The target is the ribonuclease E inhibitor RraB from the PVC group of bacteria.

Target sequence: MAGNADRYTRRVNNDLPNDADGDAIRRLINDGADLARPMRIDFHIAAPNERSAETIAQAATHLGYHARTYKDSDDAWTTQCSTRTLLTYQTVIAIQAELHALAEPHDGYIDGWGSFGNHQAD

Starting minibinder: SPKYLFGFRMTAENKFDKMVGYAVDEFTEKSEASSDPKELKKIKDDFVKSLEKIEKNYKKNKKREAKGKGTTVVVQ

Structure prediction before any mutation:
Amino acid sequence: MAGNADRYTRRVNNDLPNDADGDAIRRLINDGADLARPMRIDFHIAAPNERSAETIAQAATHLGYHARTYKDSDDAWTTQCSTRTLLTYQTVIAIQAELHALAEPHDGYIDGWGSFGNHQAD
Amino acid sequence: SPKYLFGFRMTAENKFDKMVGYAVDEFTEKSEASSDPKELKKIKDDFVKSLEKIEKNYKKNKKREAKGKGTTVVVQ
């Protein structure tokens, strides 16, 4: 259990860029994530109102994401787009670019991503 | 309350940098695909509009950060 997966995860950790996405992956690794196994990753899109958030969610659903909307603590809305995949730097960069392009016509923009990790099999 | 244990939310600076990058990439791709002066002018005008929107969003996001907003994520 700890051998091959741990060596893979440590190798990835050593090669991550020093940017916001690389730092997030490092935090997941430090908290015990196993990058050799898939995990649910939630991507967030900020939207100016409910209509825009829902329109973005519908578009993301057509691309295969599980999408939902919610109101943040103030007048801001978020579309959360979830997928299960192997967490790699290139994957999070590619998905963020895809979701940003999908959001921009509706005045939305990328707002980061997160995960609970994969400490146990799903 | 729900929160990410392993993820992050972008800062206003992270969002600004990514949005500028996407705008520059789109401008470059469309400009390289066109030789029509009228199309090229529109592509440049759209790029300028994108940069103006990005700056406006940056200022808004910085104000939200100063109030402690925009860094909290509700998760499932």
């Amino acid at each position: 259990m700890a051998g091959n997966a741990d060596r893979y995860t440590r190798r990835v950790n050593n090669d991550l860029p020093n940017d916001a996405d690389g730092d997030a992956i490092r935090r997941l690794i430090n908290d015990g994530a196993d990058l050799a196994r898939p995990m649910r990753i939630d991507f967030h899109i900020a939207a100016p109102n409910e209509r825009s958030a829902e329109t973005i969610a519908q578009a993301a659903t057509h691309l295969g994401y599980h999408a939902r909307t919610y109101k943040d603590s103030d007048d801001a809305w978020t579309t959360q787009c979830s997928t299960r995949t192997l967490l790699t730097y290139q994957t999070v960069i590619a998905i963020q670019a895809e979701l940003h392009a999908l959001a921009e016509p509706h005045d939305g923009y990328i707002d980061g991503w997160g995960s609970f990790g994969n400490h146990q099999a799903d | 309350s729900p929160k990410y244990l392993f993820g992050f939310r972008m800062t206003a600076e992270n969002k600004f940098d990514k949005m500028v990058g996407y705008a520059v990439d789109e401008f470059t791709e469309k400009s390289e695909a066109s030789s029509d002066p009228k199309e090229l002018k529109k592509i440049k005008d759209d790029f300028v509009k994108s940069l103006e929107k990005i700056e406006k969003n940056y200022k808004k996001n910085k104000k939200r950060e100063a109030k402690g907003k925009g860094t909290t994520v509700v998760v499932q």

All structures and outcomes here are computed rather than measured, with effects on binding judged from the interfaces of predicted complexes.

Round 1 makes the swap Leu5Tyr in a binder loop, where the leucine only grazes the target's Ser115. The result is a better predicted binder and becomes the incumbent, the design on which further swaps are made. Tyr5 lies against the target's Gly114, Ser115 and Phe116 and hydrogen-bonds to Asp42 and the Gly114 backbone. A flat ring with a polar tip probably covers this surface and reaches the aspartate as leucine cannot.

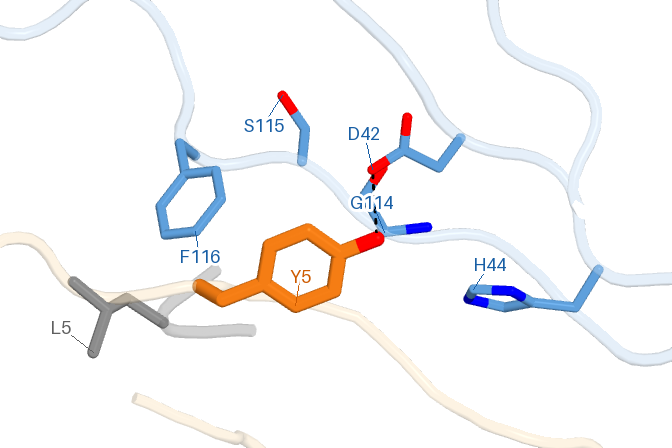
Leu5Tyr, with the old side chain in gray, the new one in orange, and target residues including Asp42 and Phe116 in blue. Dashes in these pictures mark polar contacts in a single prediction; a bond that most other predictions lack is treated as absent in the text.

Round 2 combines Tyr4His/Gly7Leu/Met10Tyr. Tyr4 hardly meets the target, Gly7 makes a backbone hydrogen bond to its Arg27, and Met10, just past the binder's first strand, rests on its Ile110, Asp111 and Gly112. This is a far better predicted binder, and all three swaps carry forward. Tyr10 keeps the methionine's packing partners, adds the target's Ala20, Asp21 and Gln96, and hydrogen-bonds to Asp21 and Gln96. Leu7 meets target His44, while His4 stays peripheral. Tyr10's bridge between target strand and helices is a plausible cause, though this round does not isolate it.

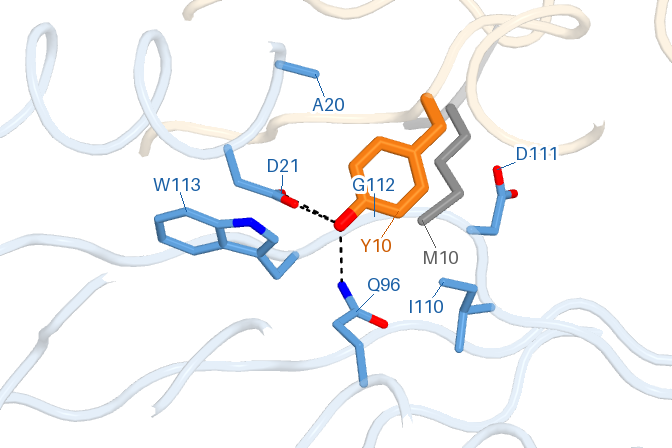
Met10Tyr among the target's Ala20, Asp21, Gln96 and Ile110 to Trp113.

Round 3 tries Leu7Val/Tyr22Ile. Leu7 touches target His44, and Tyr22, on the binder's first helix, covers target Ala97, His100 and Ile110. The pair gives a far poorer predicted binder and is dropped. Val7 scarcely reaches His44, and both Ile22 and the binder's Tyr10 lose contact with Ile110. The shorter, beta-branched side chains may leave gaps at either site.

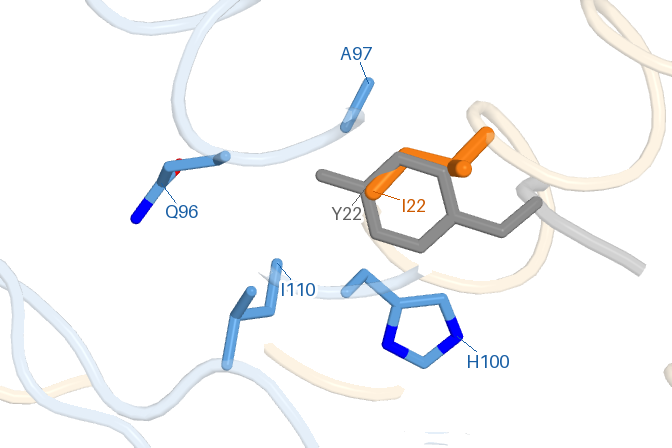
Tyr22Ile beside the target's Gln96, Ala97, His100 and Ile110.

In round 4, Leu7Ser alone replaces the strand leucine that leans on target His44. Predicted binding is about the same, so the incumbent keeps Leu7. The serine hydrogen-bonds to His44, perhaps making up for the lost packing. This tolerance points toward Tyr22Ile as the larger problem in round 3, although valine cannot form such a bond.

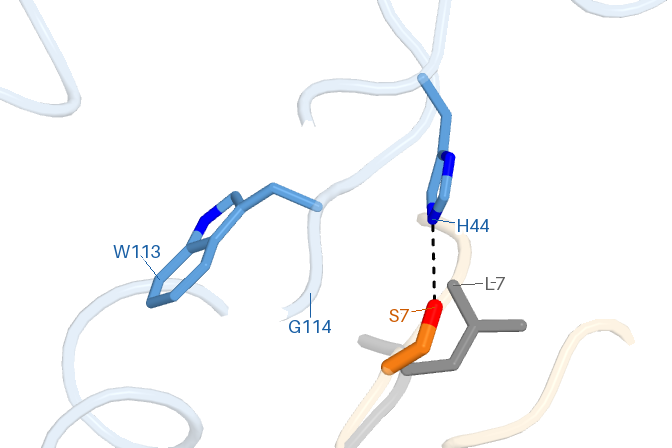
Leu7Ser near the target's His44, Trp113 and Gly114.

Round 5 pairs two loop swaps, Tyr5Thr/Lys69Leu. Tyr5 bonds to target Asp42 and covers Gly114 to Phe116, while Lys69 forms a salt bridge with target Asp74. The design is a poorer predicted binder than the incumbent. Thr5 retains only Phe116, and Leu69 touches Asp74 without pairing with its charge. Either loss could be responsible.

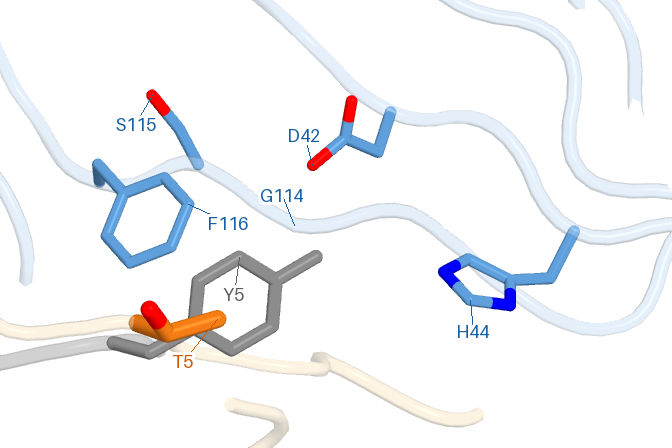
Tyr5Thr with the target's Asp42, His44 and Gly114 to Phe116.

Round 6 makes Arg9Phe in the binder's first strand, where the arginine hydrogen-bonds to target Tyr70 and forms salt bridges with Asp72 and Asp111. It is neither a better nor a poorer predicted binder, and Arg9 stays. Phe9 rests against Asp111, the binder's Arg64 takes over the bridge to Asp72, and its Tyr10 gains a backbone bond to Asp111. These adjustments may offset the missing charge.

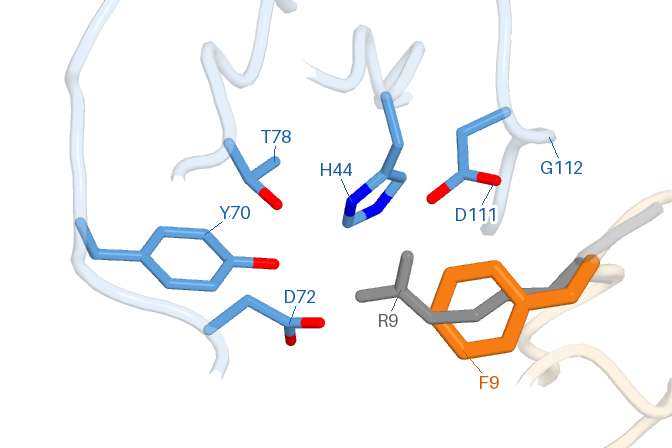
Arg9Phe facing the target's Tyr70, Asp72 and Asp111.

Round 7 brings Tyr22Leu/Lys53His. Tyr22 sits on target Ala97, His100 and Ile110, and Lys53, on the binder's second helix, pairs with target Glu104 and Asp107. A poorer predicted binder results. His53 has no lasting contact, Leu22 falls short of Ile110, and the binder's Tyr10 again loses that residue too. The echo of round 3 suggests that the ring at position 22 is useful, but the lost salt bridges could also explain the outcome.

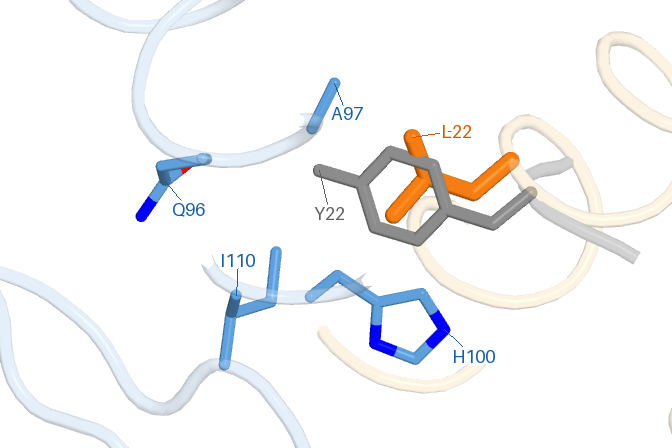
Tyr22Leu next to the target's Ala97, His100 and Ile110.

Round 8 restores two starting residues with His4Tyr/Tyr5Leu. His4 only brushes target Asp31, Ser115 and Phe116, whereas Tyr5 engages target Asp42 and Gly114 to Phe116. The reversion is a poorer predicted binder. Tyr4 is as loosely involved as the histidine, and Leu5 holds only Phe116. Together with round 1, this implicates position 5.

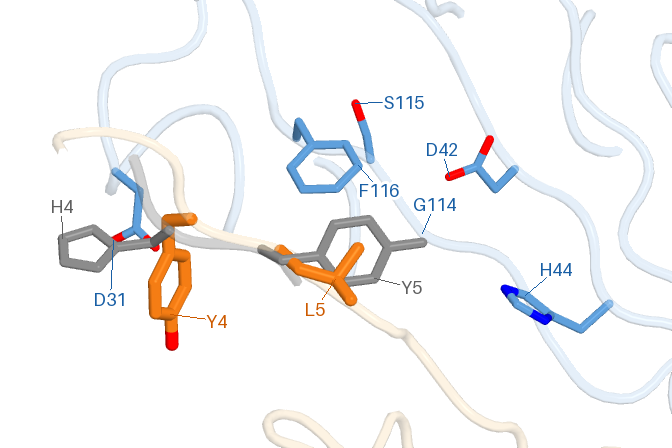
His4Tyr/Tyr5Leu near the target's Asp31, Asp42, Ser115 and Phe116.

Round 9 tests Tyr5Arg/Asn61Ser, replacing the tyrosine bonded to target Asp42 and a second-helix asparagine bonded to target Tyr109. It yields a poorer predicted binder. Ser61 makes no consistent contact, and Arg5 touches Phe116 without forming a salt bridge to Asp42. Length and an opposite charge apparently do not reproduce the tyrosine's fit, though the two swaps cannot be separated.

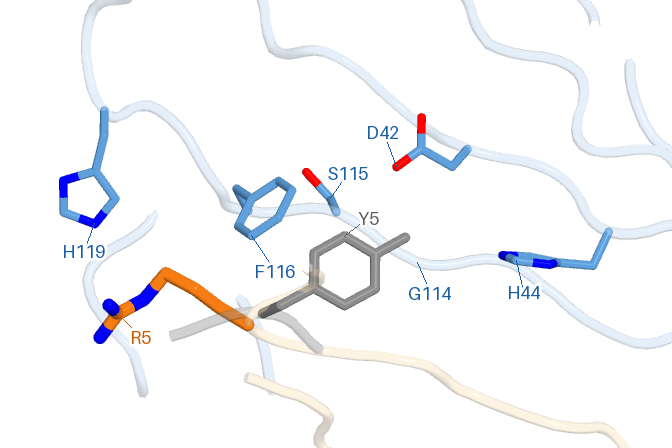
Tyr5Arg alongside the target's Asp42, Phe116 and His119.

Round 10 adds a hydroxyl with Phe8Tyr. In the binder's first strand, Phe8 nestles among target Ala24, Arg27, Leu28 and Trp113 and pairs with the Trp113 backbone. This swap alone makes a poorer predicted binder. Tyr8 keeps the backbone bond, but its side chain contacts only target Ala20 and Ala24. The largely nonpolar pocket probably accommodates a hydroxyl badly.

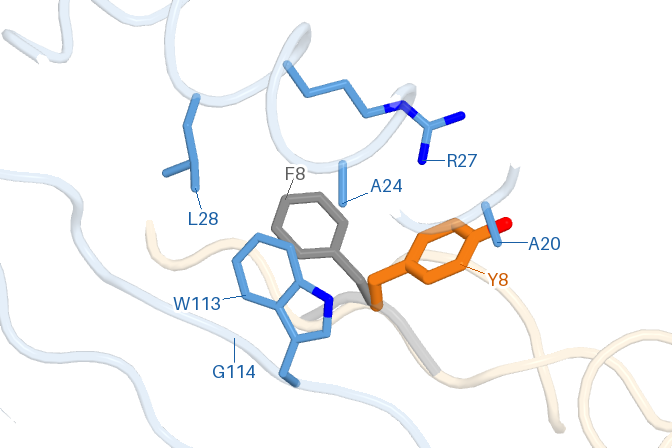
Phe8Tyr among the target's Ala20, Ala24, Arg27, Leu28 and Trp113.

Round 11 applies Phe6Gly/Tyr10His/Asn57Gln. Phe6 lies on target Leu28 and Asp31, Tyr10 stretches from the target's Ile110 strand to Asp21 and Gln96, and Asn57, in the binder's second helix, touches target Tyr109. The combination is a far poorer predicted binder. Gly6 keeps just the backbone bond to target Ser115. His10 still bonds to Gln96 but loses target Ala20, Asp21 and Ile110, while Gln57 adds a hydrogen bond to Tyr109. Lost packing at positions 6 and 10 likely outweighs that addition.

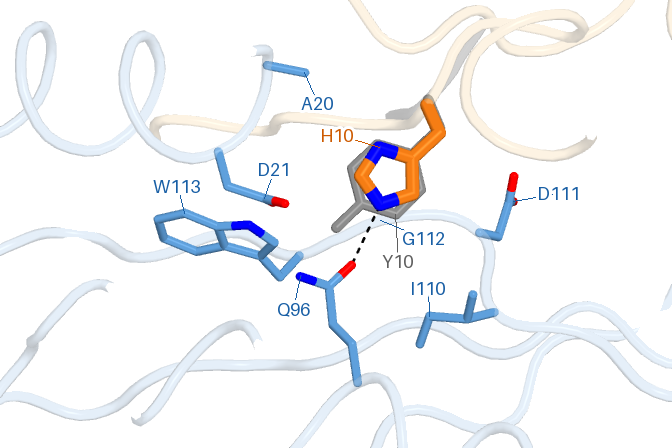
Tyr10His with the target's Asp21, Gln96 and Ile110 to Trp113.

Round 12 makes only Tyr10Ser, at the residue bonded to target Asp21 and Gln96. Compared with the incumbent, it is a far poorer predicted binder. Ser10 merely skims target Ala20, and the binder's Lys18 and Tyr22 both come off target Ile110. Tyr10 thus appears to be an anchor that fills its own site and supports the packing around it.

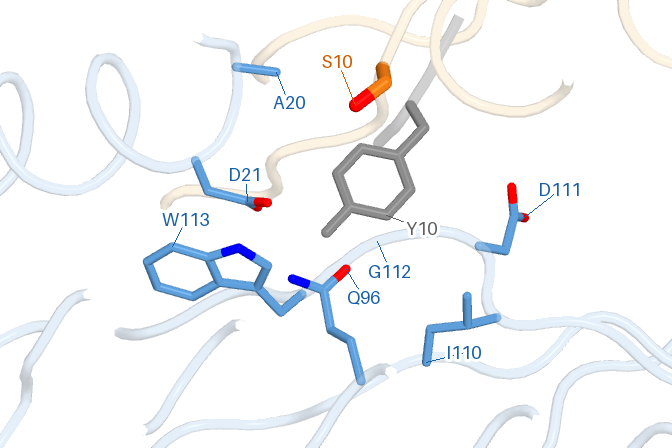
Tyr10Ser amid the target's Ala20, Asp21, Gln96 and Ile110.

Round 13 introduces Met19Trp/Lys69Glu. Met19, on the binder's first helix, contacts target His100, Tyr109 and Ile110, and Lys69 pairs with target Asp74. The outcome is a poorer predicted binder. Trp19 keeps His100 and Tyr109 and bonds to the Ile110 backbone, but the binder's Lys15 and Asn61 lose their contacts with Tyr109. Glu69 places a negative charge beside Asp74. Crowding by the indole and charge repulsion are both plausible causes.

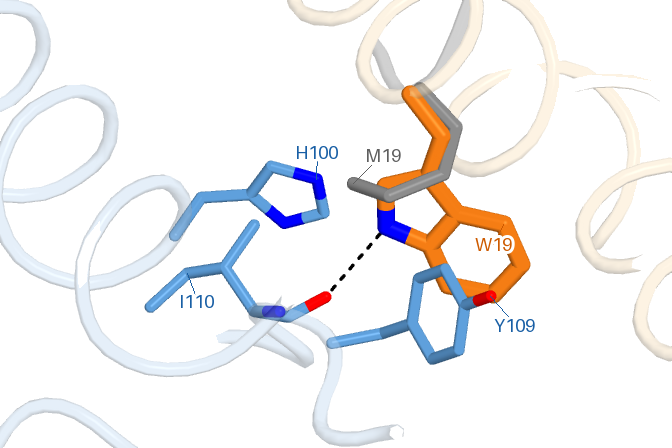
Met19Trp against the target's His100, Tyr109 and Ile110.

Round 14 joins Tyr5Leu/Phe8Ile/Lys15Ala. Tyr5 bonds to target Asp42, Phe8 occupies the pocket by target Trp113, and Lys15, on the binder's first helix, touches target Tyr109 and forms a salt bridge with Asp111. Together they make a far poorer predicted binder. Leu5 keeps only target Phe116, Ile8 holds target Ala24 and Trp113 but not Arg27 or Leu28, and Ala15 is almost out of contact. Several losses probably add up, in unknown proportions.

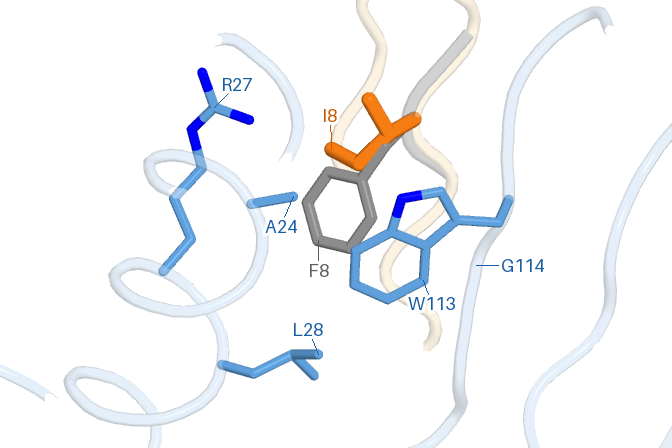
Phe8Ile beside the target's Ala24, Arg27, Leu28 and Trp113.

Round 15 tries Phe8His on the ring seated between target Ala24, Arg27, Leu28 and Trp113. The histidine variant is a poorer predicted binder. It keeps the strand pairing and gains hydrogen bonds to target Arg27 and the Ala20 backbone, yet no longer lies against Leu28 or Trp113. As with tyrosine, a more polar ring seems less suited to this pocket, even when it finds bonding partners.

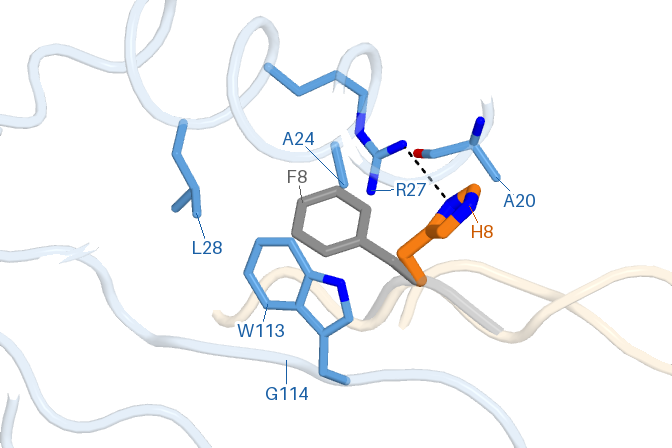
Phe8His near the target's Ala20, Arg27, Leu28 and Trp113.

Round 16 makes Lys15Val/Asn57Arg. Both old residues touch target Tyr109, and Lys15 also pairs with target Asp111. This design is a better predicted binder and becomes the incumbent. Val15 and Arg57 both rest on Tyr109, and the lysine's salt bridge is gone. Elsewhere, binder Tyr10 gains a backbone bond to Asp111 and binder Lys18 bonds to target Gln96, while some packing on target His100 and Ile110 is lost. The contacts do not clearly explain the gain, since those new bonds also appear in poorer designs.

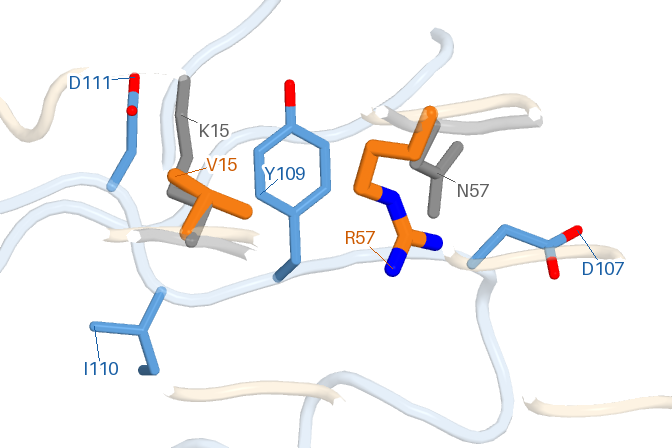
Lys15Val/Asn57Arg around the target's Asp107, Tyr109, Ile110 and Asp111.

Round 17 tests His4Tyr/Phe6Tyr/Met19Gln. His4 is at the fringe of the interface, Phe6 lies on target Leu28 and Asp31, and Met19 now rests on target Tyr109. The result is a comparable predicted binder, so the incumbent stands. Tyr4 makes a backbone hydrogen bond to target Gln120, and Tyr6 spreads further and bonds to target Asp31 and His119, while Gln19 nearly disengages. Gains along the strand may cancel the loss on the helix, or the added bonds may be worth little.

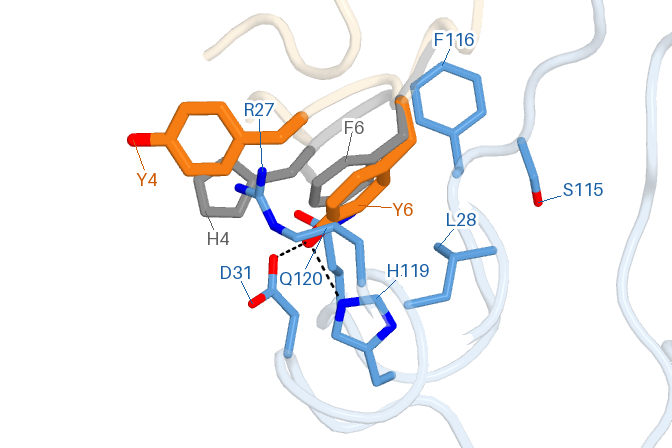
His4Tyr/Phe6Tyr with the target's Leu28, Asp31, His119 and Gln120.

The best design overall is the round 16 incumbent, a far better predicted binder than the start, with a confidently modelled interface. It carries Tyr4His/Leu5Tyr/Gly7Leu/Met10Tyr/Lys15Val/Asn57Arg.

Final sequence: SPKHYFLFRYTAENVFDKMVGYAVDEFTEKSEASSDPKELKKIKDDFVKSLEKIEKRYKKNKKREAKGKGTTVVVQ

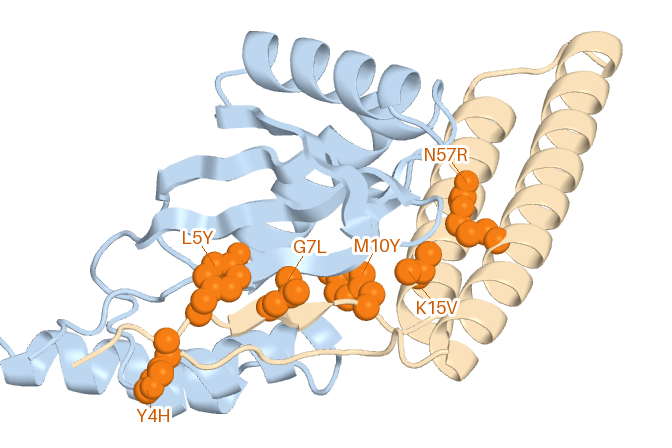
The whole final complex, with the target in pale blue, the binder in pale orange and the side chains that differ from the start as orange spheres.

The predictions favor a binder strand that pairs with the target's backbone at Trp113 and Ser115, with aromatic side chains in and around it. The clearest preferences, each supported by a single swap, are at binder positions 5, 8 and 10. Position 10 favors tyrosine, which covers target Ile110 to Gly112 and reaches Asp21 and Gln96. Position 5 also favors tyrosine, lying over target Gly114 to Phe116 and bonding to Asp42. Position 8 favors nonpolar phenylalanine between target Ala24 and Trp113.

With less certainty, because the swaps came in groups, the predictions favor aromatic rings at binder position 6, against target Leu28, and position 22, against target Ala97 and His100. They also favor binder Val15 with Arg57 on target Tyr109, and binder Lys53 and Lys69 facing the target's acidic residues. Binder positions 7 and 9 have some freedom, accepting serine and phenylalanine respectively. The changes to avoid are shrinking the aromatic anchors, putting a polar ring at position 8 and, probably, placing an acid beside target Asp74. An extra hydrogen bond is not by itself a reason to expect tighter binding, especially when it costs packing.